# An antibody Fv against a PTS EIIA type-2 domain

A tyrosine on a helix stands out among the mostly charged residues of this binding site. The target is a PTS EIIA type-2 domain-containing protein from an Actinomycetes bacterium, and the binder is an antibody Fv.

Target: MLIYKDNIFIDPAINNRQELFDLFNKKLFKKGFVKKGFYRALIERERSYPTGLCVENINIALPHTNPDMVIRETVAVATVKSPVSFGKMGDPDSTIGVSIIFLLLIKNKKAKFYHNLLNKIKNSDILHKIYESDNSQALCLLLIKLLNT

Starting design: VH: EVQLQESGPSLVKPSQTLSLTCSVTGDSITNGFKSWIRKFPGNKLEYMGYIDDDGSTDYHPSLKSRISITRDTSKNQHYLQLSSVTTEDTATYYCANNGLQYWGEGTLVTVSA VL: DIVLTQSPATLSVTPGDSVSLSCRASQSLLDLLHWYQQKSHESPRLLIKYASNSLSGIPSRFSGSGSGTDFTLSINSVETEDFGMYFCQQSEDEPYTFGGGTKLEIK

Modelled complex:
Amino acid sequence: MLIYKDNIFIDPAINNRQELFDLFNKKLFKKGFVKKGFYRALIERERSYPTGLCVENINIALPHTNPDMVIRETVAVATVKSPVSFGKMGDPDSTIGVSIIFLLLIKNKKAKFYHNLLNKIKNSDILHKIYESDNSQALCLLLIKLLNT
Amino acid sequence: EVQLQESGPSLVKPSQTLSLTCSVTGDSITNGFKSWIRKFPGNKLEYMGYIDDDGSTDYHPSLKSRISITRDTSKNQHYLQLSSVTTEDTATYYCANNGLQYWGEGTLVTVSA
Amino acid sequence: DIVLTQSPATLSVTPGDSVSLSCRASQSLLDLLHWYQQKSHESPRLLIKYASNSLSGIPSRFSGSGSGTDFTLSINSVETEDFGMYFCQQSEDEPYTFGGGTKLEIK
């Protein structure tokens, strides 16, 4: 899995999930990672299958789309000082304020990747290291290590 | 309070280059698109283009051969250059930040011999 | 280019009336449609993002609705300060485009 510094967003100038997904869409489409229509695919999937989750006292989200929207596989990450509201996984009528967003651009073996990612972030301080990072290059190297070991 | 202010000439001759500066003061807007928009006589708005934090640009196709948007992040400024102007470029020019949430006051530029 | 058609072009009302301004897109936008107000001698002011999200400080009498191709800005009980131009703008596809505007004027 290749991880790119330019797909890491530390406290971006956004106020809600639509602005965040719009930012992801514009940046990733321009760089050739996703097909046209990716914003719609993100919004509609997250509404139907919310990905908000509390892990080790940090709320995260794991938004993704159907694999056919993905041209190049990667994970993009945003961290935010002001939490962004997401629907709670397994309870779409509940919301949580999310501080770390992992945008998953996965074409193959999506369920295995997802399960492995969750196992790696449980029972560790990795989420706190990600949240506290103020350097996109350092965060990129951390994610490379996390996702490729 | 965030304030944007356009500065530059109010009168430009045909065939010259129009150069405008957008200055941001007050609380910082640190991320997002830095945009230029113009309003023609008759209330028609045109999104001219933007520059992003990573230096990538996007321009309206009709302007692509004549437009340049640049920035100086240390001065919290961004700039518009529009070359080979004609009387059809007479408009009020606005700068905007953060996806058109924050707008400057606008500056009327007249292109006339 | 995505064409945004606003109707009516002019809407004459008495303060206290409730009104709806229409914006129709030539292609589906989902919710990538935004509304602006521009009063005489002022800069445009963003009212509504993403079809229905009001910005902080916008009076509650303004609301947005719609998705896809048909969008509405509603003003419940128009006040004298609301007269001016209203524009919709799309951010679905480049180049981003504005509608032709609706002028809200006193009857």
């Amino acid at each position: 899995m290749l991880i790119y510094k330019d797909n890491i967003f530390i406290d971006p100038a956004i106020n809600n999930r639509q602005e965040l997904f719009d930012l992801f869409n514009k940046k990733l489409f321009k760089k050739g990672f996703v097909k046209k229509g990716f914003y719609r695919a993100l919004i509609e999937r997250e509404r139907s299958y919310p990905t908000g989750l509390c892990v080790e006292n940090i709320n995260i989200a794991l938004p993704h789309t159907n694999p056919d929207m993905v041209i190049r596989e990667t994970v993009a990450v945003a961290t935010v000082k002001s939490p962004v509201s997401f629907g709670k996984m397994g309870d779409p009528d509940s919301t949580i304020g999310v501080s770390i967003i992992f945008l998953l651009l996965i074409k193959n073996k999506k369920a295995k990747f997802y399960h492995n990612l969750l196992n790696k972030i449980k029972n560790s301080d990795i989420l706190h290291k990600i949240y506290e990072s103020d350097n996109s290059q350092a965060l990129c190297l951390l994610l490379i290590k996390l996702l490729n070991t | 309070e965030v304030q944007l202010q356009e500065s530059g000439p109010s009168l430009v001759k045909p065939s010259q280059t129009l150069s405008l500066t957008c200055s941001v003061t007050g609380d910082s807007i640190t991320n997002g698109f830095k945009s230029w928009i113009r309003k023609f006589p008759g209330n028609k708005l045109e999104y001219m283009g933007y520059i992003d934090d990573d230096g990538s640009t996007d321009y309206h196709p009709s302007l692509k051969s004549r437009i340049s948007i640049t920035r100086d992040t240390s001065k919290n400024q961004h700039y518009l250059q529009l070359s080979s102007v004609t009387t059809e470029d007479t408009a009020t020019y606005y700068c905007a930040n953060n996806g058109l949430q924050y707008w400057g006051e606008g500056t009327l530029v007249t292109v006339s011999a | 280019d995505i064409v945004l058609t606003q109707s009516p072009a002019t809407l004459s009302v008495t303060p206290g009336d409730s009104v709806s301004l229409s914006c129709r897109a030539s292609q589906s936008l989902l919710d990538l449609l935004h509304w602006y107000q521009q009063k005489s001698h002022e800069s445009p002011r963003l009212l509504i993002k993403y079809a229905s999200n009001s910005l902080s400080g916008i009076p509650s009498r303004f609301s947005g609705s719609g998705s896809g191709t048909d969008f509405t800005l509603s003003i419940n009980s128009v006040e004298t300060e609301d007269f001016g131009m209203y524009f919709c703008q799309q951010s679905e596809d480049e180049p981003y485009t504005f509608g032709g505007g609706t002028k809200l004027e006193i009857k």

Binder residues are marked HC (heavy chain) or LC (light chain) and numbered sequentially along each chain; unmarked residues belong to the target. At the start, CDR-L1 gathers around that tyrosine, Tyr39, while CDR-L2 meets Gln18, Glu19 and Asp22, and aspartates in CDR-H2 pair with Lys27, Lys30 and Lys31.

Every structure and outcome here comes from computation, with no assay behind it. Each step is built on the best design so far, called the reference, and compared with it.

## 1. HC Asn31→Arg and HC Ser56→Asp

HC Asn31, in CDR-H1, only grazes Ala13, and HC Ser56, in CDR-H2, has no lasting contact. Given both changes, the binder is predicted to bind the target better, and it becomes the reference.

The arginine forms a salt bridge with Asp11 and hydrogen-bonds to its backbone. The aspartate merely brushes Lys30, and salt bridges from HC Asp54 to Lys31 and HC Asp58 to Lys30 disappear. The contacts suggest the arginine contributes more, though this step cannot separate the two.

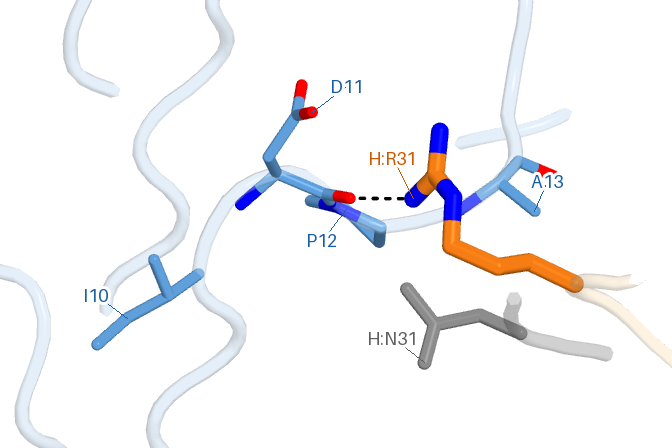
HC Asn31→Arg near Asp11, Pro12 and Ala13, with the old side chain gray, the new one orange and target residues blue. The close-ups each come from a single predicted structure, whose polar contacts are dashed; the text goes by what most predictions agree on, which may be fewer bonds.

## 2. HC Arg31→Asp

HC Arg31 holds Asp11 by both side chain and backbone. The aspartate form is predicted to perform worse than the reference and is dropped.

It rests against Ala13 but loses the bonds to Asp11, which probably repels it. HC Asp54 regains its salt bridge to Lys31, apparently too little to compensate.

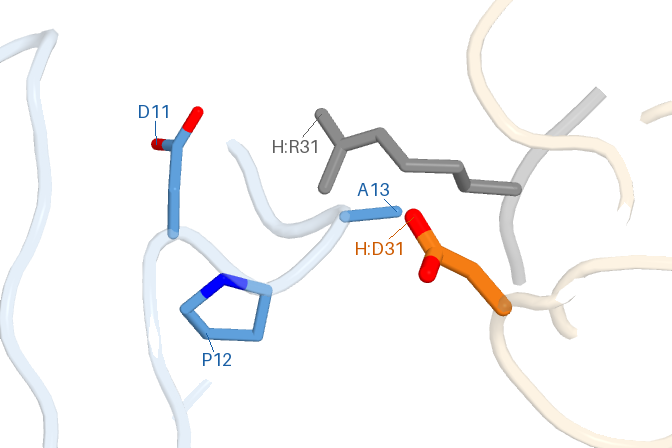
HC Arg31→Asp beside Asp11, Pro12 and Ala13.

## 3. LC Tyr50→Arg

LC Tyr50, in CDR-L2, lies across Gln18, Glu19 and Asp22 and hydrogen-bonds to Asp22. The arginine variant performs far worse in the prediction, so the tyrosine stays.

The complex cannot be modelled reliably, leaving no contacts to explain the loss. A positive charge alone seems insufficient at this acidic patch.

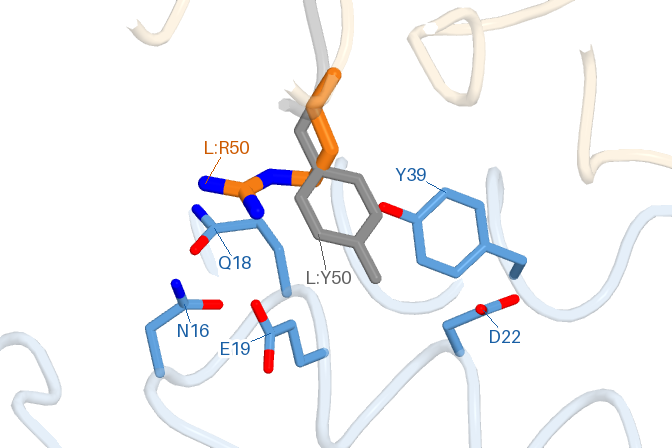
LC Tyr50→Arg with Gln18, Glu19 and Asp22.

## 4. LC Asn53→Lys

LC Asn53, also in CDR-L2, hydrogen-bonds to Gln18. The binder bearing lysine is expected to underperform the reference and is set aside.

The lysine leans on Asn16 instead, and Gln18 also loses a hydrogen bond from LC Asp31. The short amide probably fits this polar network better than a long, flexible cation.

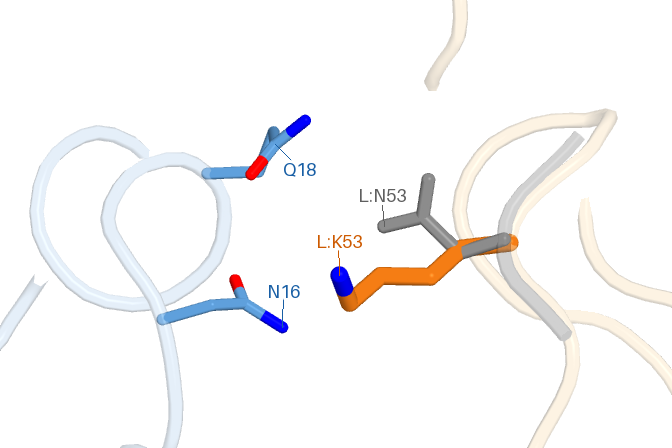
LC Asn53→Lys with Asn16 and Gln18.

## 5. LC Tyr50→His

Histidine replaces the LC tyrosine that spans Gln18, Glu19 and Asp22. With this change, the binder is predicted to bind worse, and the reference stands.

The smaller ring keeps a hydrogen bond to Asp22 but packs against only Gln18 and Glu19, and the bond from LC Asp31 to Gln18 goes. Tyrosine's wider coverage appears to matter beyond its hydrogen bond.

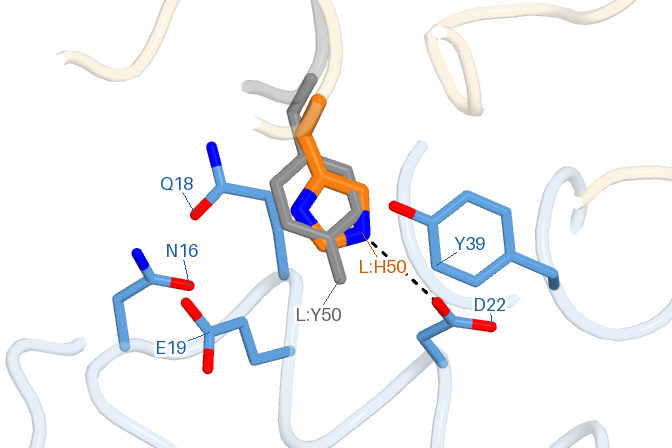
LC Tyr50→His beside Gln18, Glu19 and Asp22.

## 6. HC Arg31→Asn and LC Asp31→Asn

HC Arg31 pairs with Asp11, while LC Asp31, in CDR-L1, hydrogen-bonds to Gln18 and Tyr39. The double-asparagine form is computed to perform far worse than the reference and is discarded.

No dependable structure emerges. Asparagine cannot form the arginine's salt bridge, and in the LC it swaps a hydrogen-bond acceptor for a donor; either or both could be responsible.

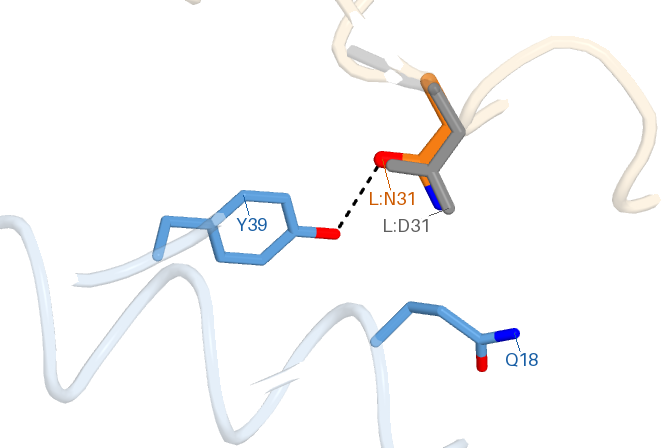
LC Asp31→Asn with Gln18 and Tyr39.

## 7. HC Asp53→Leu

HC Asp53, in CDR-H2, makes no persistent contact. The leucine variant is predicted to perform better and becomes the reference.

The leucine packs against Leu23, as HC Phe33 now does too, and HC Arg31 adds a main-chain hydrogen bond with Ala13. Trading an idle charge for a nonpolar side chain probably covers a hydrophobic patch and settles the neighbouring loop.

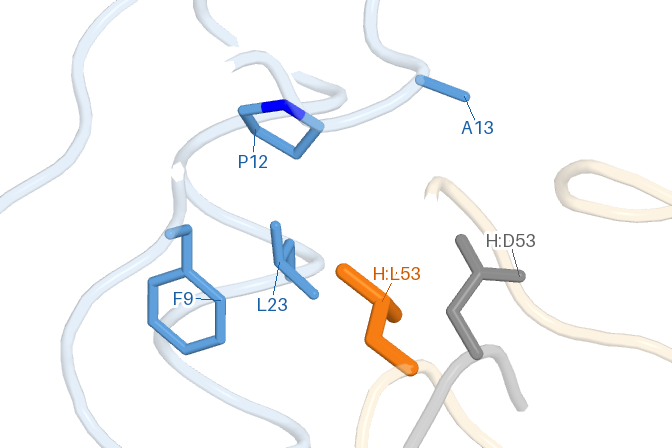
HC Asp53→Leu with Phe9, Pro12, Ala13 and Leu23.

## 8. HC Arg31→Asp

HC Arg31 now engages Pro12 and Ala13 as well as Asp11. The binder bearing aspartate falls far short of the reference in the prediction, so arginine remains.

Only a faint contact with Ala13 survives there, and CDR-H2 loses some of its hold on Lys27. The penalty exceeds that in step 2, plausibly because the arginine now has more to lose.

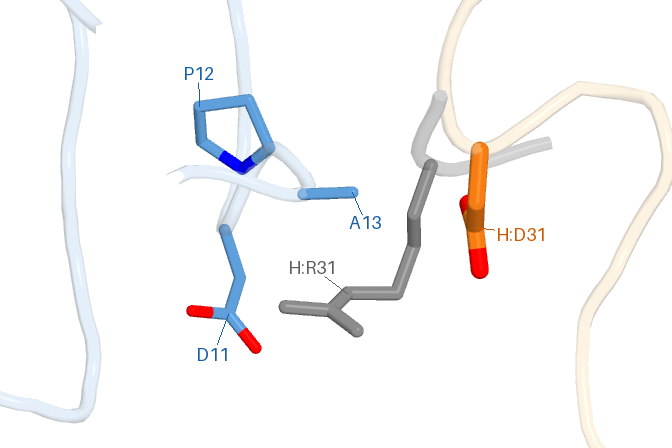
HC Arg31→Asp near Asp11, Pro12 and Ala13.

## 9. HC Asp52→Asn and LC Leu29→Tyr

HC Asp52, in CDR-H2, forms a salt bridge with Lys27; LC Leu29, in CDR-L1, skims Arg40. Given this pair, the binder is expected to bind far worse, and neither change is kept.

The asparagine hardly reaches Lys27, which also loses its bridge to HC Asp56. The tyrosine packs against Arg40, and CDR-L1 gains a salt bridge there while giving up other contacts with Arg40 and Tyr39. Weaker charge pairing at Lys27 is a plausible cause, but it is not isolated.

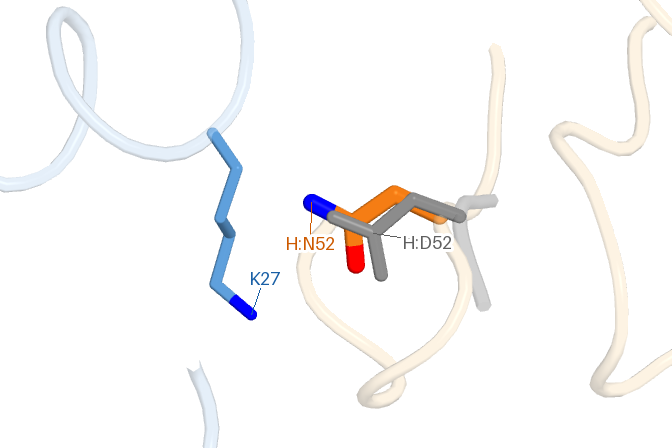
HC Asp52→Asn beside Lys27.

## 10. LC Leu30→Phe

LC Leu30, in CDR-L1, rests on Tyr39 and Arg40. The phenylalanine form is modelled to perform better and is carried forward as the reference.

The ring keeps both contacts and also reaches Ile43. The added nonpolar packing seems to outweigh a lost hydrogen bond from LC Ser28 to Arg40.

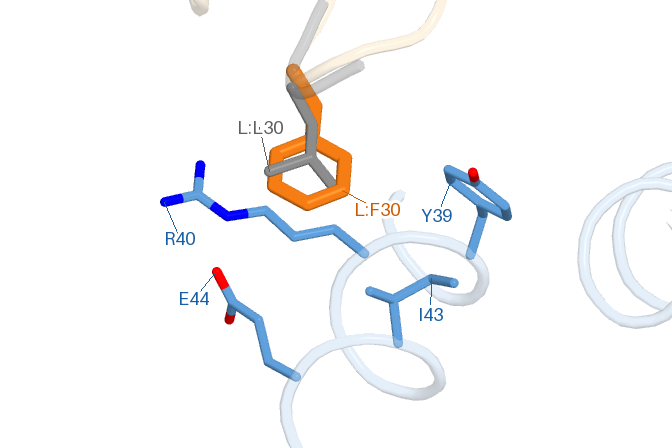
LC Leu30→Phe with Tyr39, Arg40, Ile43 and Glu44.

## 11. HC Asp52→Tyr and HC Asp54→His

Both aspartates form salt bridges with Lys27, and HC Asp54 also sits near the like charge of Asp6. This variant is expected to perform worse than the reference and is dropped.

The tyrosine packs against Phe9, Leu23 and Lys27, while the histidine hydrogen-bonds to Lys27 and the backbone of Asp6 and Ile8. These new contacts apparently cannot replace the salt bridges.

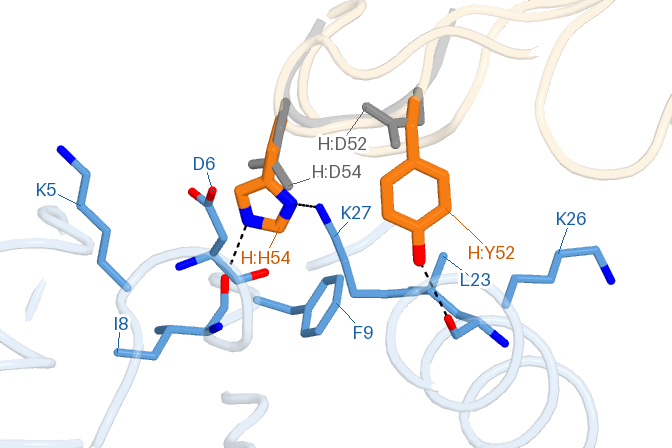
HC Asp52→Tyr and HC Asp54→His with Asp6, Ile8, Phe9, Leu23 and Lys27.

## 12. HC Asp27→Gly

HC Asp27, in CDR-H1, has only a glancing contact with Ala13. The binder bearing glycine is predicted to perform like the reference, which is retained.

Glycine makes no stable contact, suggesting that this side chain adds little to the interface.

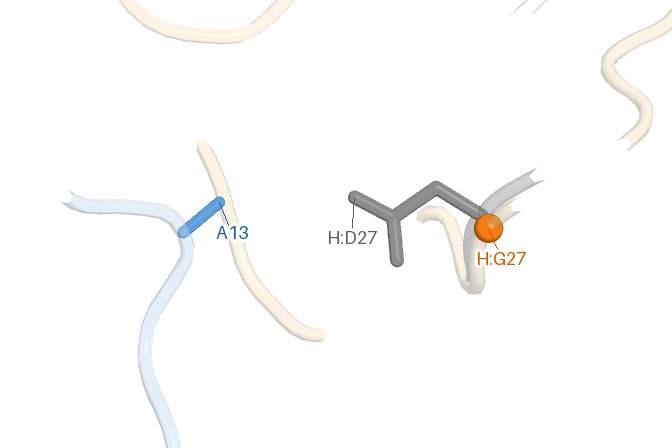
HC Asp27→Gly near Ala13.

## 13. HC Phe33→Tyr

HC Phe33, in CDR-H1, sits against Leu23 and Lys26. Given tyrosine, the binder is computed to bind about as well, and phenylalanine stays.

The ring keeps the same partners, so the hydroxyl seems tolerated. Lys27 loses its packing with HC Asp52 and its bridge to HC Asp56, at no evident net cost.

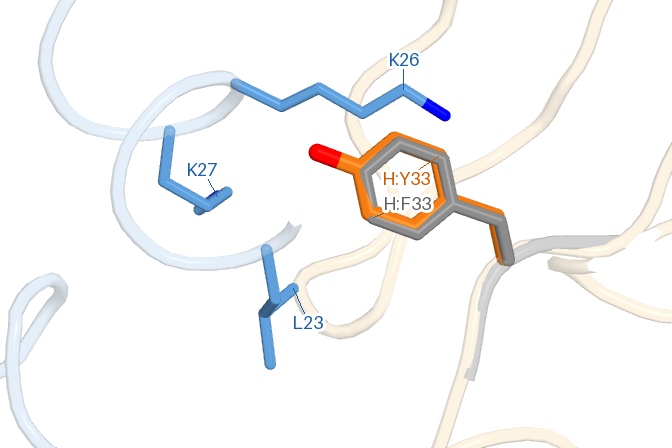
HC Phe33→Tyr with Leu23, Lys26 and Lys27.

## 14. HC Asp54→Tyr and LC Tyr50→Trp

HC Asp54 pairs with Lys27, and LC Tyr50 covers Gln18, Glu19 and Asp22. This form is modelled to perform far worse than the reference and is discarded.

Its placement on the target is too uncertain to read contacts from. Tryptophan is bulkier than tyrosine and lacks its hydroxyl, but the missing HC charge could also contribute.

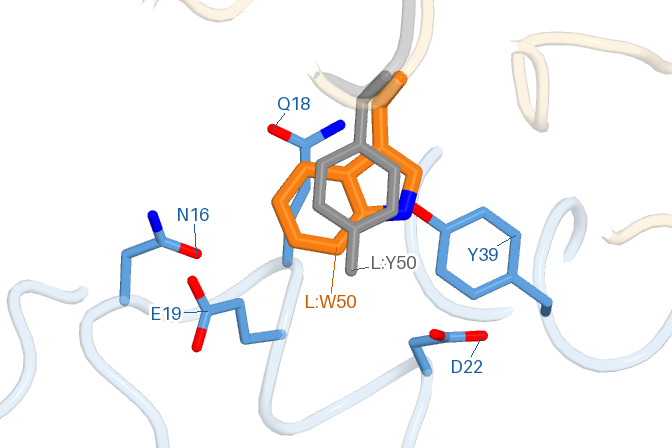
LC Tyr50→Trp with Gln18, Glu19 and Asp22.

## 15. LC Asp93→Val

LC Asp93, in CDR-L3, forms a salt bridge with Lys36. In the prediction, the valine variant performs on par with the reference and is not adopted.

Valine scarcely meets Lys36. The lost bridge may be worth little, as is common for ion pairs exposed to water.

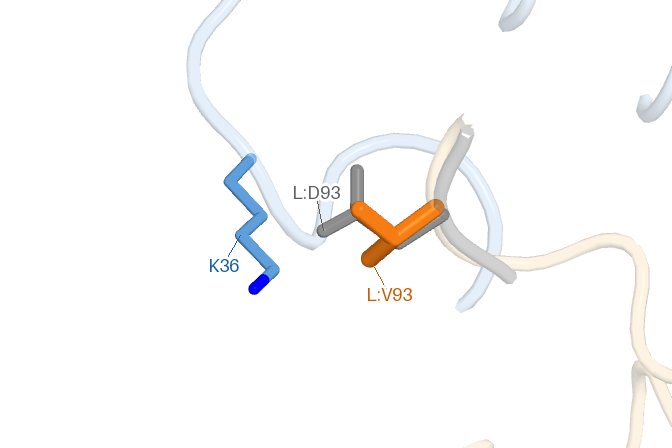
LC Asp93→Val beside Lys36.

## 16. LC Tyr50→Ser and LC Tyr96→Met

LC Tyr50 spans Gln18, Glu19 and Asp22, while LC Tyr96, in CDR-L3, lies against Lys26. The binder bearing both changes is expected to underperform the reference, so both tyrosines stay.

Methionine keeps the Lys26 contact, but serine only grazes Gln18 and Tyr39. Salt bridges from LC Lys49 to Glu19 and LC Glu94 to Lys30 also vanish. Serine looks the likelier cause, though neither change is tested alone.

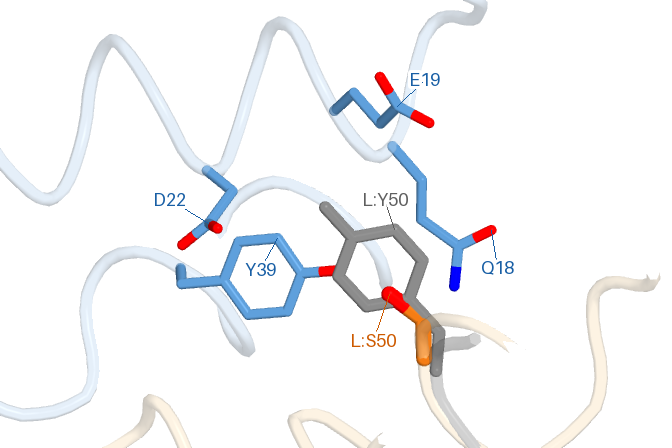
LC Tyr50→Ser with Gln18, Glu19, Asp22 and Tyr39.

## 17. HC Arg31→Gly

HC Arg31 runs along Asp11, Pro12 and Ala13, bonding to each. Given glycine, the binder is predicted to bind worse, and the reference holds.

Glycine just brushes Ala13, and other HC contacts with Asn15, Lys27 and Lys30 are lost. Since glycine brings no repelling charge, the arginine's own interactions appear to matter.

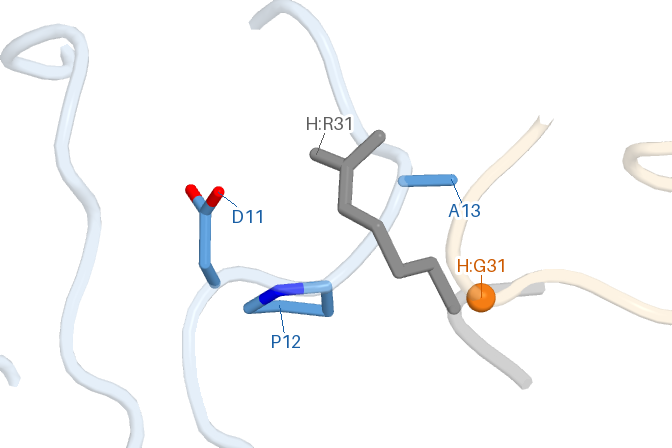
HC Arg31→Gly with Asp11, Pro12 and Ala13.

## The final design

The best design carries HC Asn31→Arg, HC Asp53→Leu, HC Ser56→Asp and LC Leu30→Phe. It is predicted to bind far better than the start, with a confidently modelled interface.

Final sequence: VH: EVQLQESGPSLVKPSQTLSLTCSVTGDSITRGFKSWIRKFPGNKLEYMGYIDLDGDTDYHPSLKSRISITRDTSKNQHYLQLSSVTTEDTATYYCANNGLQYWGEGTLVTVSA VL: DIVLTQSPATLSVTPGDSVSLSCRASQSLFDLLHWYQQKSHESPRLLIKYASNSLSGIPSRFSGSGSGTDFTLSINSVETEDFGMYFCQQSEDEPYTFGGGTKLEIK

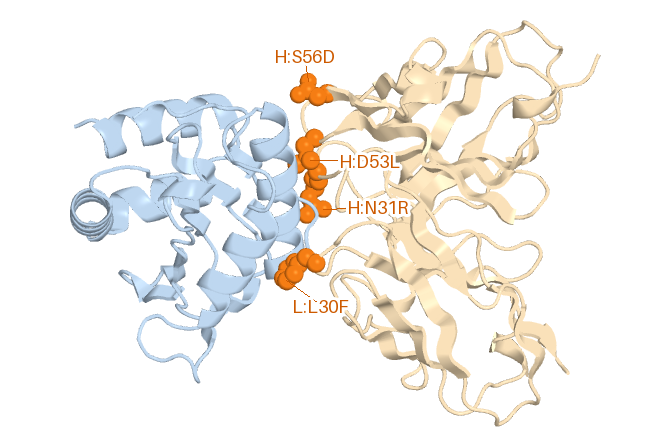
The final complex, with the target pale blue, the binder pale orange and side chains that differ from the start as orange spheres.

## What this target wants

On the heavy chain, the predictions favor arginine at HC 31, reaching Asp11 and the adjoining backbone, and nonpolar cover for Leu23 from leucine at HC 53 and an aromatic ring at HC 33. They also favor keeping aspartates at HC 52 and HC 54 facing Lys27, although that evidence comes only from paired changes.

On the light chain, they favor phenylalanine at LC 30 against Tyr39, Arg40 and Ile43, and tyrosine at LC 50 across Gln18, Glu19 and Asp22. Short hydrogen-bonding side chains suit Gln18: asparagine at LC 53 and, less certainly, aspartate at LC 31.

HC 27 and LC 93 each tolerate the replacement tried. The predictions argue against an acid or glycine at HC 31, lysine at LC 53, replacing LC Tyr50, and trading the charges around Lys27 for bulk.